Nanobody swaps against a Saccharibacteria NUDIX hydrolase

The site on this NUDIX hydrolase, from unclassified Candidatus Saccharibacteria, posed a problem of mixed chemistry. Greasy side chains lay among charged ones and exposed backbone, so a binder had to cover nonpolar surface without leaving polar groups unpartnered. Every structure and binding outcome described here was computed, and none was measured.

Target sequence: MPFTKLSPEDIRRHKGTSFTGVTTVFWCYDDSCRLFLAKRSKNARDEHGRWDPGAGGLKHGQTLEDNVRRELEEEYGVEPLRLEFIGYRDVFRELDDGTPTHWLAMDFAAKIDPLKLRINESDIFDDFGWFSLDKLPSPLHSQIDPFLRLHGDKLKTIMLNV

Starting nanobody: EVQLVESGGGLVQAGGSLGLSCSASGLNFSNWRMGWYRQAPGKQREFVARIDFKGKTDYADTVKGRFTISRDNAKNTVYLQMNSLKPEDTAVYYCSSDLPGGPEYWGQGTLVTVSS

Backbone model:
Amino acid sequence: MPFTKLSPEDIRRHKGTSFTGVTTVFWCYDDSCRLFLAKRSKNARDEHGRWDPGAGGLKHGQTLEDNVRRELEEEYGVEPLRLEFIGYRDVFRELDDGTPTHWLAMDFAAKIDPLKLRINESDIFDDFGWFSLDKLPSPLHSQIDPFLRLHGDKLKTIMLNV
Amino acid sequence: EVQLVESGGGLVQAGGSLGLSCSASGLNFSNWRMGWYRQAPGKQREFVARIDFKGKTDYADTVKGRFTISRDNAKNTVYLQMNSLKPEDTAVYYCSSDLPGGPEYWGQGTLVTVSS
């Protein structure tokens, strides 16, 4: 019997739709307890014009921490000074065509040095900034309020622990 | 260490023009918002002009149409072209650099004197 493996393209197409996807989310903060957020452009996958932390799908063969470190380098050109797991979230949404999605979001707090941050992304970000938790920008990504309700106290504790 | 160094200040007659520059080091210049502020004797420091990482500019009303901010990311330098200068423009001009909401840095300033 021949055995046929799924191609990388087939796997990418089915993640979060035909089977549950895993994504890592990185909440970048500095020594002044400010979060780094970026405004999604029209070139982002969804939630255009909304402020968001960084995130990226877990690649096969990478640990959660390796995936976060890779995404931090790719998106922001930085190595985290500290990386700490916060917790997880089940994220149930839909694609524009109504296809239901399920992603398991693995939330990390990542301390970064603002001086080393690079943004090579005029196509995926329209804006960015550093925000205290009590003065977040508007509008936010739809999943930020659910995250803050579930994990916000732990994130704050981590950010204050210099 | 972040350093911002202004140059181009001096004495100029009213109606004249002057170009300022600010050289930056110790930061990833292209990502930083750059700006110019000024402080006249006995007055508070006031905003003059700013240019963000996408090149979007903003100006104080008192300088619109006369001053132009620009940046050269290859040279890590921001410029302020000042035209139609008035005695009211006499001030120490400071270069600024910030990430929105984040850290900010200042130069030492360069004196511009506009004589009548």

Numbering is sequential along each chain and follows no antibody scheme. Each mutant carried swaps in the nanobody and was compared with its template, the best design up to that point.

The first mutant combined p.Asn28Val and p.Asn31Ala in CDR1 with p.Gly55Ser in CDR2. Both asparagines had hydrogen-bonded to target backbone in the Leu115 to Ile119 stretch, while the glycine had no lasting contact. Following these swaps, the predicted complex was far more stable, and this mutant became the template. Binder Val28 made a backbone hydrogen bond with target Leu115 and lay against Lys116 and Arg118, whereas the new alanine and serine touched little or nothing. Binder Phe53 gained target Ile119, and binder Leu99 gained target Leu117. Better nonpolar packing may have helped, though no swap was isolated.

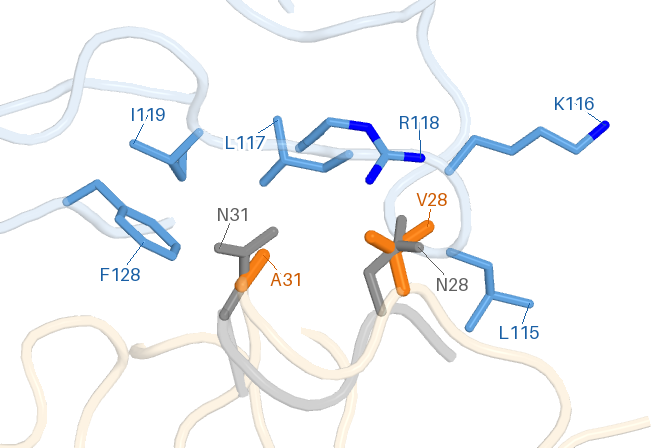
Swaps p.Asn28Val and p.Asn31Ala, with old side chains gray, new ones orange, and target Leu115 to Ile119 and Phe128 blue. These views use one predicted model apiece and draw its polar contacts as dashes; the text counts only contacts that most of the models share.

The next mutant carried p.Gly26Pro, p.Pro100Val and p.Tyr105Val. The glycine had grazed target Leu115, the tyrosine had rested on it, and the CDR3 proline had met target Phe128 while bonding backbone to backbone with Trp130. The mutant was predicted to be much the weaker binder. It could not be placed reliably, so the cause stayed unclear.

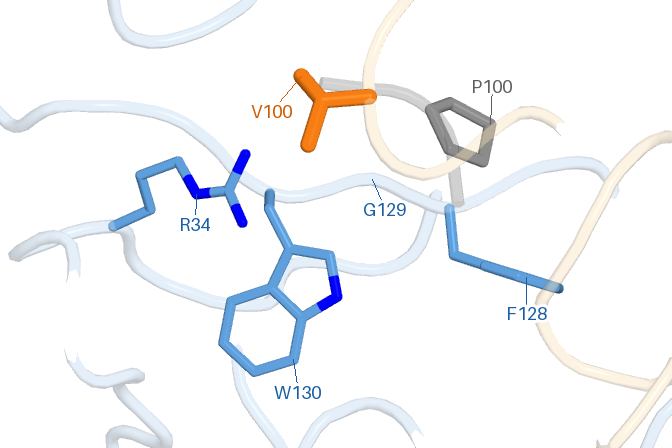
Swap p.Pro100Val with target Arg34, Phe128, Gly129 and Trp130.

In CDR3, p.Pro100Trp, p.Gly102Ile and p.Pro103Arg replaced that same proline, a glycine brushing target Arg34 and Trp130, and a proline against target Pro114. This mutant was flagged as probably far looser in the prediction. No dependable pose emerged, perhaps because the added bulk crowded the loop.

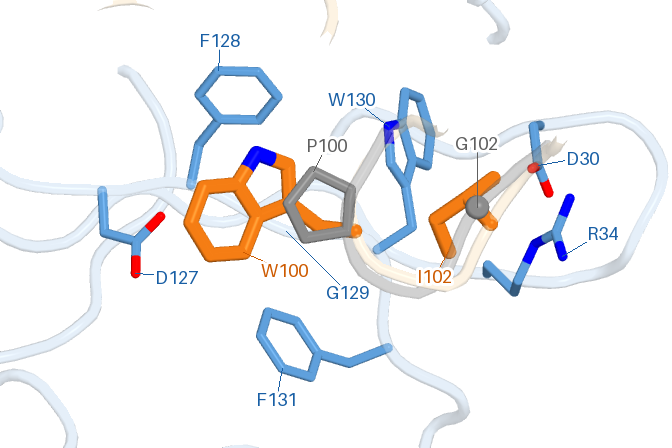
Swaps p.Pro100Trp and p.Gly102Ile, laid onto the template's pose, with target Arg34 and Asp127 to Phe131.

The single swap p.Gly26Leu enlarged the glycine at the edge of target Leu115. The modelled complex was less stable. Leucine still only skimmed that residue, while binder Val28 lost its backbone bond to it and binder Leu99 left target Trp130. Glycine may have allowed a backbone shape that seated CDR1.

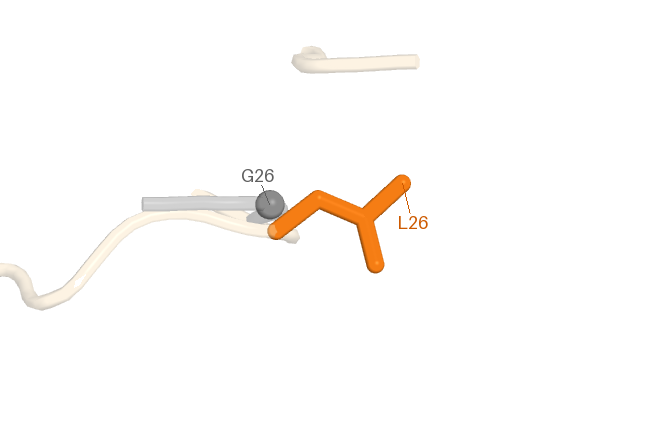
Swap p.Gly26Leu, with no target residue near enough to draw.

Another mutant, p.Ala31Trp, replaced an alanine in faint contact with target Leu117, Arg118, Ile119 and Phe128. It was computed to be the weaker binder. Tryptophan reached target Arg118, Ile119 and Ser122, but binder Phe53 lost the latter two and binder Val28 lost its backbone bond. The large ring seemed to gain surface at its neighbours' expense.

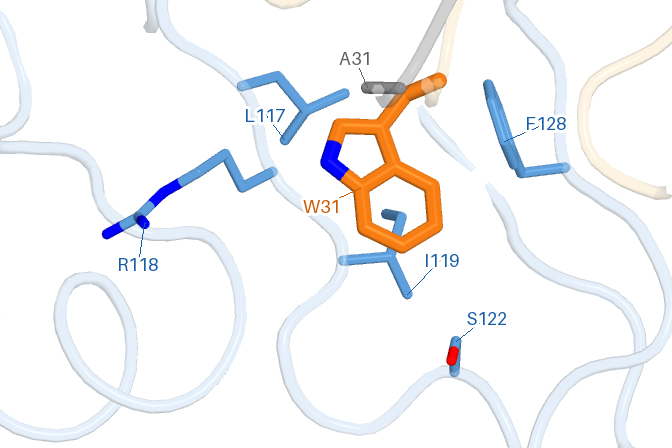
Swap p.Ala31Trp with target Leu117, Arg118, Ile119, Ser122 and Phe128.

The swap p.Gly101Ala added a methyl where CDR3 backbone had hydrogen-bonded to target Arg34. The prediction marked it as probably looser than the template. Alanine touched target Phe131 in place of that bond, binder Leu99 left target Pro114 and Leu117, and binder Phe53 left target Ser122. Even a small side chain apparently shifted the fit.

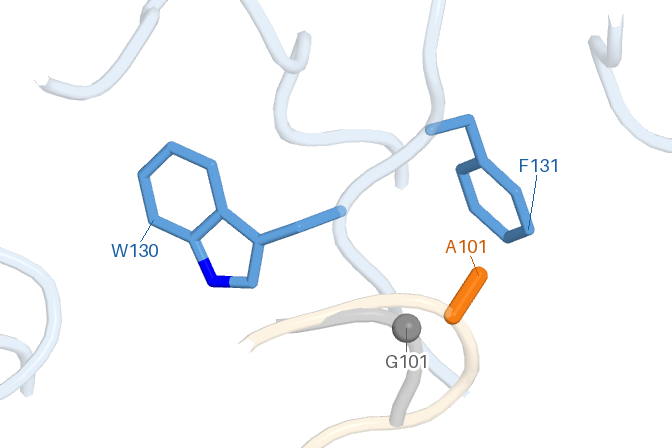
Swap p.Gly101Ala with target Trp130 and Phe131.

Next came p.Phe53Ile, p.Leu99Val and p.Gly102Glu. The phenylalanine had spanned target Ile119, Ser122 and Asp126 to Phe128, the leucine had met target Pro114, Leu117, Phe128 and Trp130, and the glycine had touched little. Following these swaps, the predicted complex was far less stable. There was no trustworthy pose, but shrinking two well-packed side chains was a plausible cause.

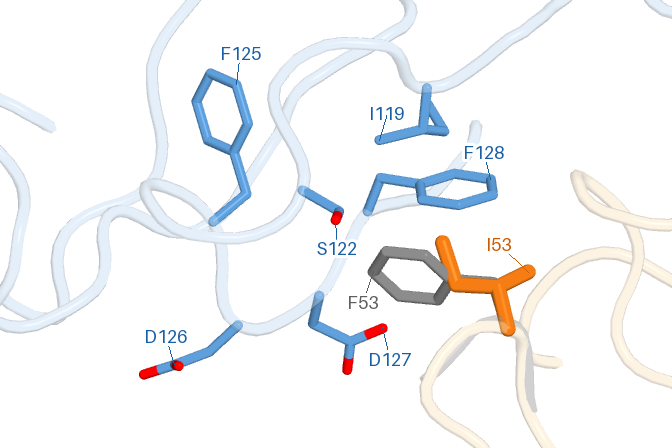
Swap p.Phe53Ile, laid onto the template's pose, with target Ile119, Ser122 and Phe125 to Phe128.

A mutant with p.Phe53Leu, p.Gly101Lys and p.Tyr105Arg changed the same ring, the glycine bonded to target Arg34 and the tyrosine on target Leu115. It was predicted to bind far more weakly. Its placement was uncertain, though lost aromatic surface or positive charge near the target arginine could have contributed.

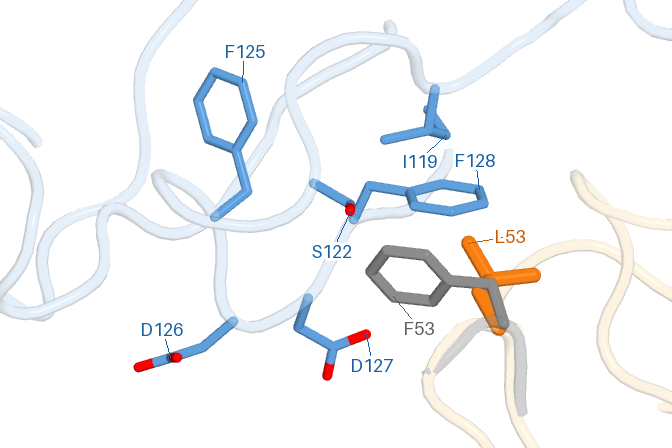
Swap p.Phe53Leu, superposed on the template's pose, with target Ile119, Ser122 and Phe125 to Phe128.

The set p.Leu27Thr, p.Phe53Met and p.Gly101Gln altered that ring and glycine again, plus a leucine just reaching target Leu115. Modelling flagged it as probably much looser. With no settled pose, contacts could not explain the loss.

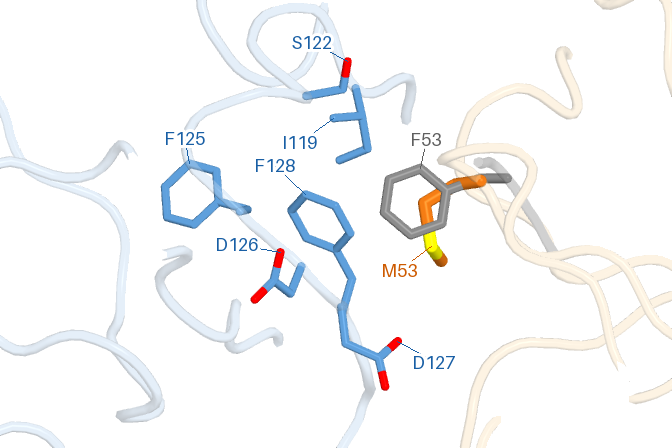
Swap p.Phe53Met with target Ile119, Ser122 and Phe125 to Phe128.

Alone, p.Leu27Phe changed that leucine on the fringe of target Leu115. The predicted complex was more stable, and the swap was carried forward. Phenylalanine settled against the target leucine with no other contacts changing, suggesting that its longer, flat side chain closed a nonpolar gap.

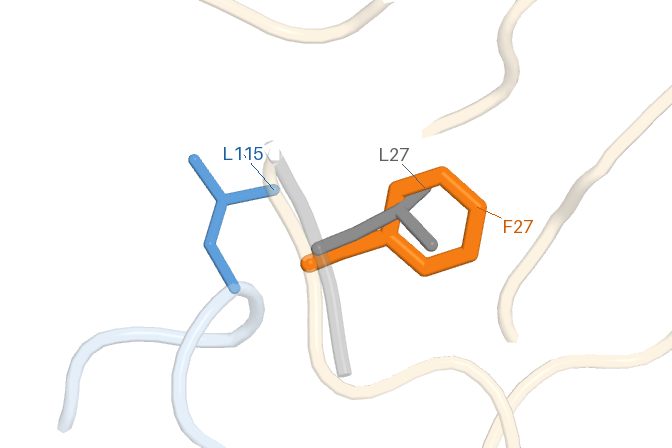
Swap p.Leu27Phe with target Leu115.

On this template, p.Phe27Trp, p.Pro100Asn and p.Gly102Leu replaced the new ring, the proline at target Phe128 and Trp130, and the glycine near target Arg34. The mutant was computed to be a far weaker binder. Tryptophan kept target Leu115, but asparagine lost the backbone bond to target Trp130 and leucine found no steady partner. Binder Leu99 left target Leu117, and binder Pro103 left target Pro114. CDR3 had probably come unseated, which a new salt bridge from binder Arg33 to target Asp127 did not offset.

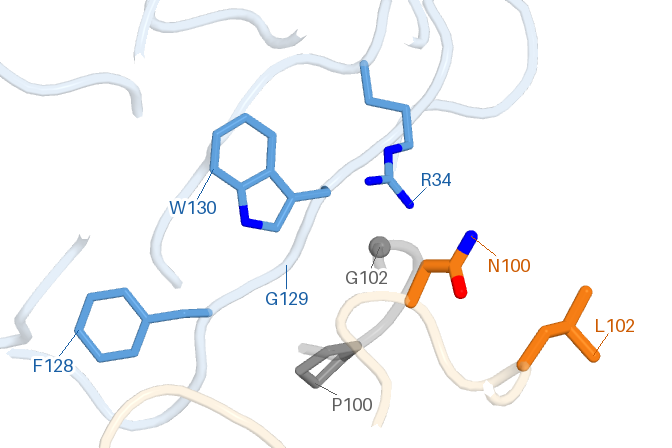
Swaps p.Pro100Asn and p.Gly102Leu with target Arg34, Phe128, Gly129 and Trp130.

The swap p.Phe53Gln put an amide in place of the ring spanning target Ile119, Ser122 and Asp126 to Phe128. The prediction flagged it as probably far looser. Glutamine retained only target Phe128, which binder Pro100 no longer touched, and binder Leu99 lost target Leu117. The broad ring appeared to be an anchor, consistent with every earlier mutant that lacked it.

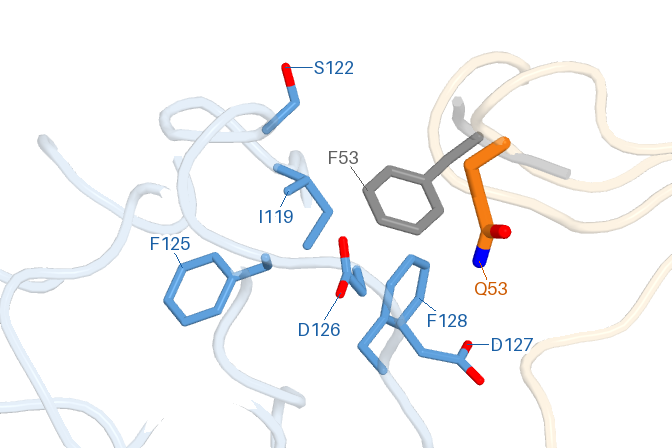
Swap p.Phe53Gln with target Ile119, Ser122 and Phe125 to Phe128.

The swap p.Pro100Ile replaced the proline lying on target Phe128 and bonded to Trp130. The modelled complex was about equally stable, and the template stayed. Isoleucine kept the backbone bond and moved onto target Gly129, while binder Leu99 lost target Pro114 and Leu117. The bond may have mattered more than the proline ring.

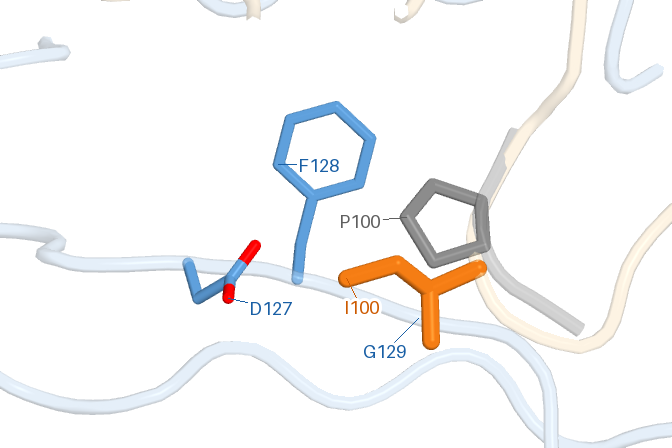
Swap p.Pro100Ile with target Asp127, Phe128 and Gly129.

Then p.Pro100Ile was combined with p.Leu99Ile and p.Gly102Leu. The old leucine had covered target Pro114, Leu117, Phe128 and Trp130, and the glycine had skirted target Arg34 and Trp130. This mutant was the stronger predicted binder and became the template. Binder Ile99 kept only target Phe128, while binder Ile100 held its backbone bond and met target Gly129 and Phe131. Binder Leu102 now covered target Trp130 and Pro114, the latter given up by binder Pro103. The swaps probably repacked the loop jointly, since p.Pro100Ile alone had been neutral and the same leucine had found no partner in the asparagine mutant.

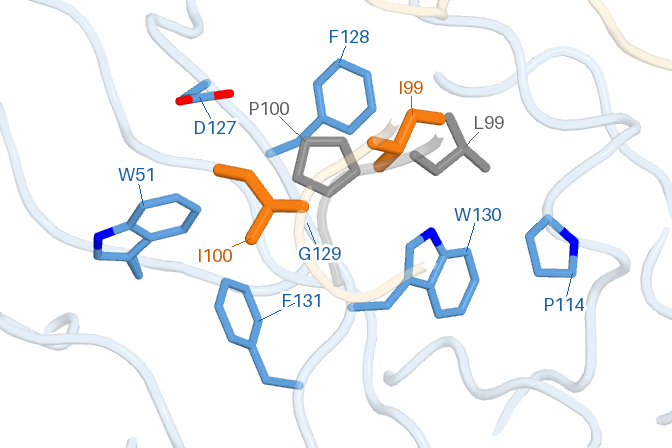
Swaps p.Pro100Ile and p.Leu99Ile with target Trp51, Pro114 and Asp127 to Phe131.

The swaps p.Phe27Leu, p.Ala31Thr and p.Ile99Arg changed the ring on target Leu115, the alanine near target Ile119 and the isoleucine on target Phe128. Modelling marked the mutant as probably much looser. Arginine formed a salt bridge with target Asp127 and a hydrogen bond to the Phe128 backbone, and threonine pressed on target Arg118, Ile119 and Phe128. However, leucine hardly reached target Leu115, and binder Phe53 lost target Ile119. The new polar bonds may not have repaid the lost packing and the cost of stripping water from arginine.

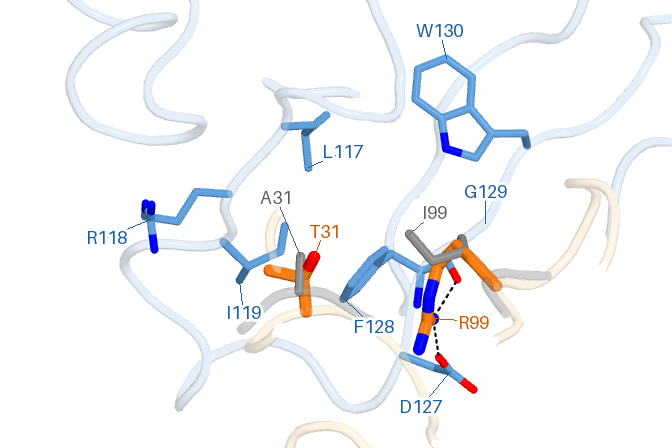
Swaps p.Ala31Thr and p.Ile99Arg with target Leu117 to Ile119 and Asp127 to Trp130.

The swap p.Pro103Leu removed a proline that now only brushed target Arg34. The predicted complex was less stable. Leucine made no lasting contact, so the interface explained little; proline may have held the loop's shape.

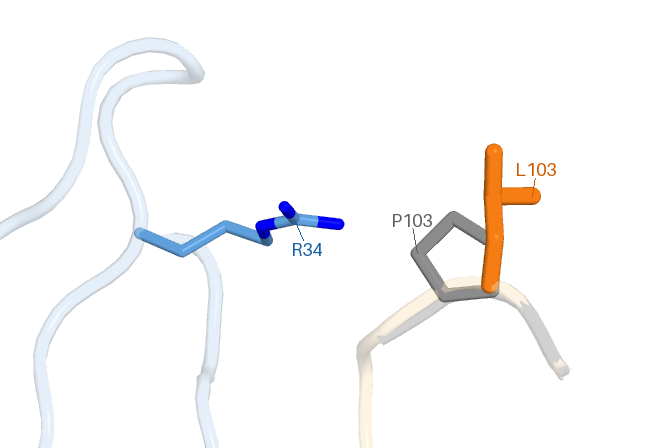
Swap p.Pro103Leu with target Arg34.

The best design overall carried p.Leu27Phe, p.Asn28Val, p.Asn31Ala, p.Gly55Ser, p.Leu99Ile, p.Pro100Ile and p.Gly102Leu. It had a confidently modelled interface and was predicted to bind far better than the starting nanobody.

Final sequence: EVQLVESGGGLVQAGGSLGLSCSASGFVFSAWRMGWYRQAPGKQREFVARIDFKSKTDYADTVKGRFTISRDNAKNTVYLQMNSLKPEDTAVYYCSSDIIGLPEYWGQGTLVTVSS

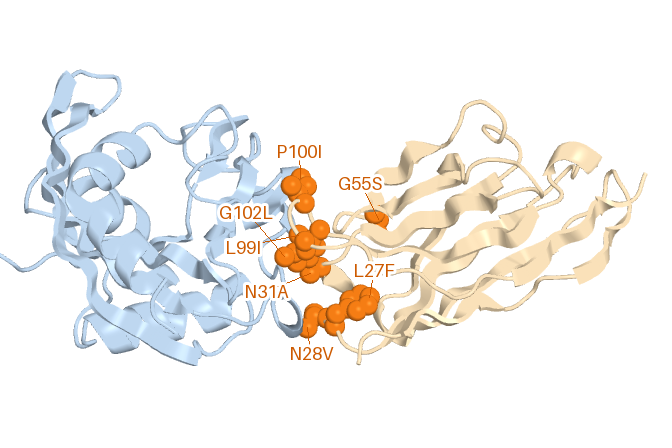
The final complex, with the target pale blue, the binder pale orange, and side chains that differ from the start as orange spheres.

The predictions favored close nonpolar packing around preserved backbone hydrogen bonds. Target Leu115 was best surrounded by binder Val2, Phe27, Trp32 and Tyr105, with Val28 bonding to its backbone and a small residue at binder position 31. In CDR2, they favored Phe53 across target Ile119 to Phe128, beside binder Lys54 and its salt bridge to target Asp126. In CDR3, they favored Ile99, Ile100 and Leu102 as a set, with Gly101 and Pro103 retained and the backbone bonds to target Trp130 and Arg34 intact. They disfavored bulk at binder positions 26, 31 and 101 and loss of the ring at 53. New polar or charged side chains in CDR3 also fared poorly, although these were only tried alongside other swaps.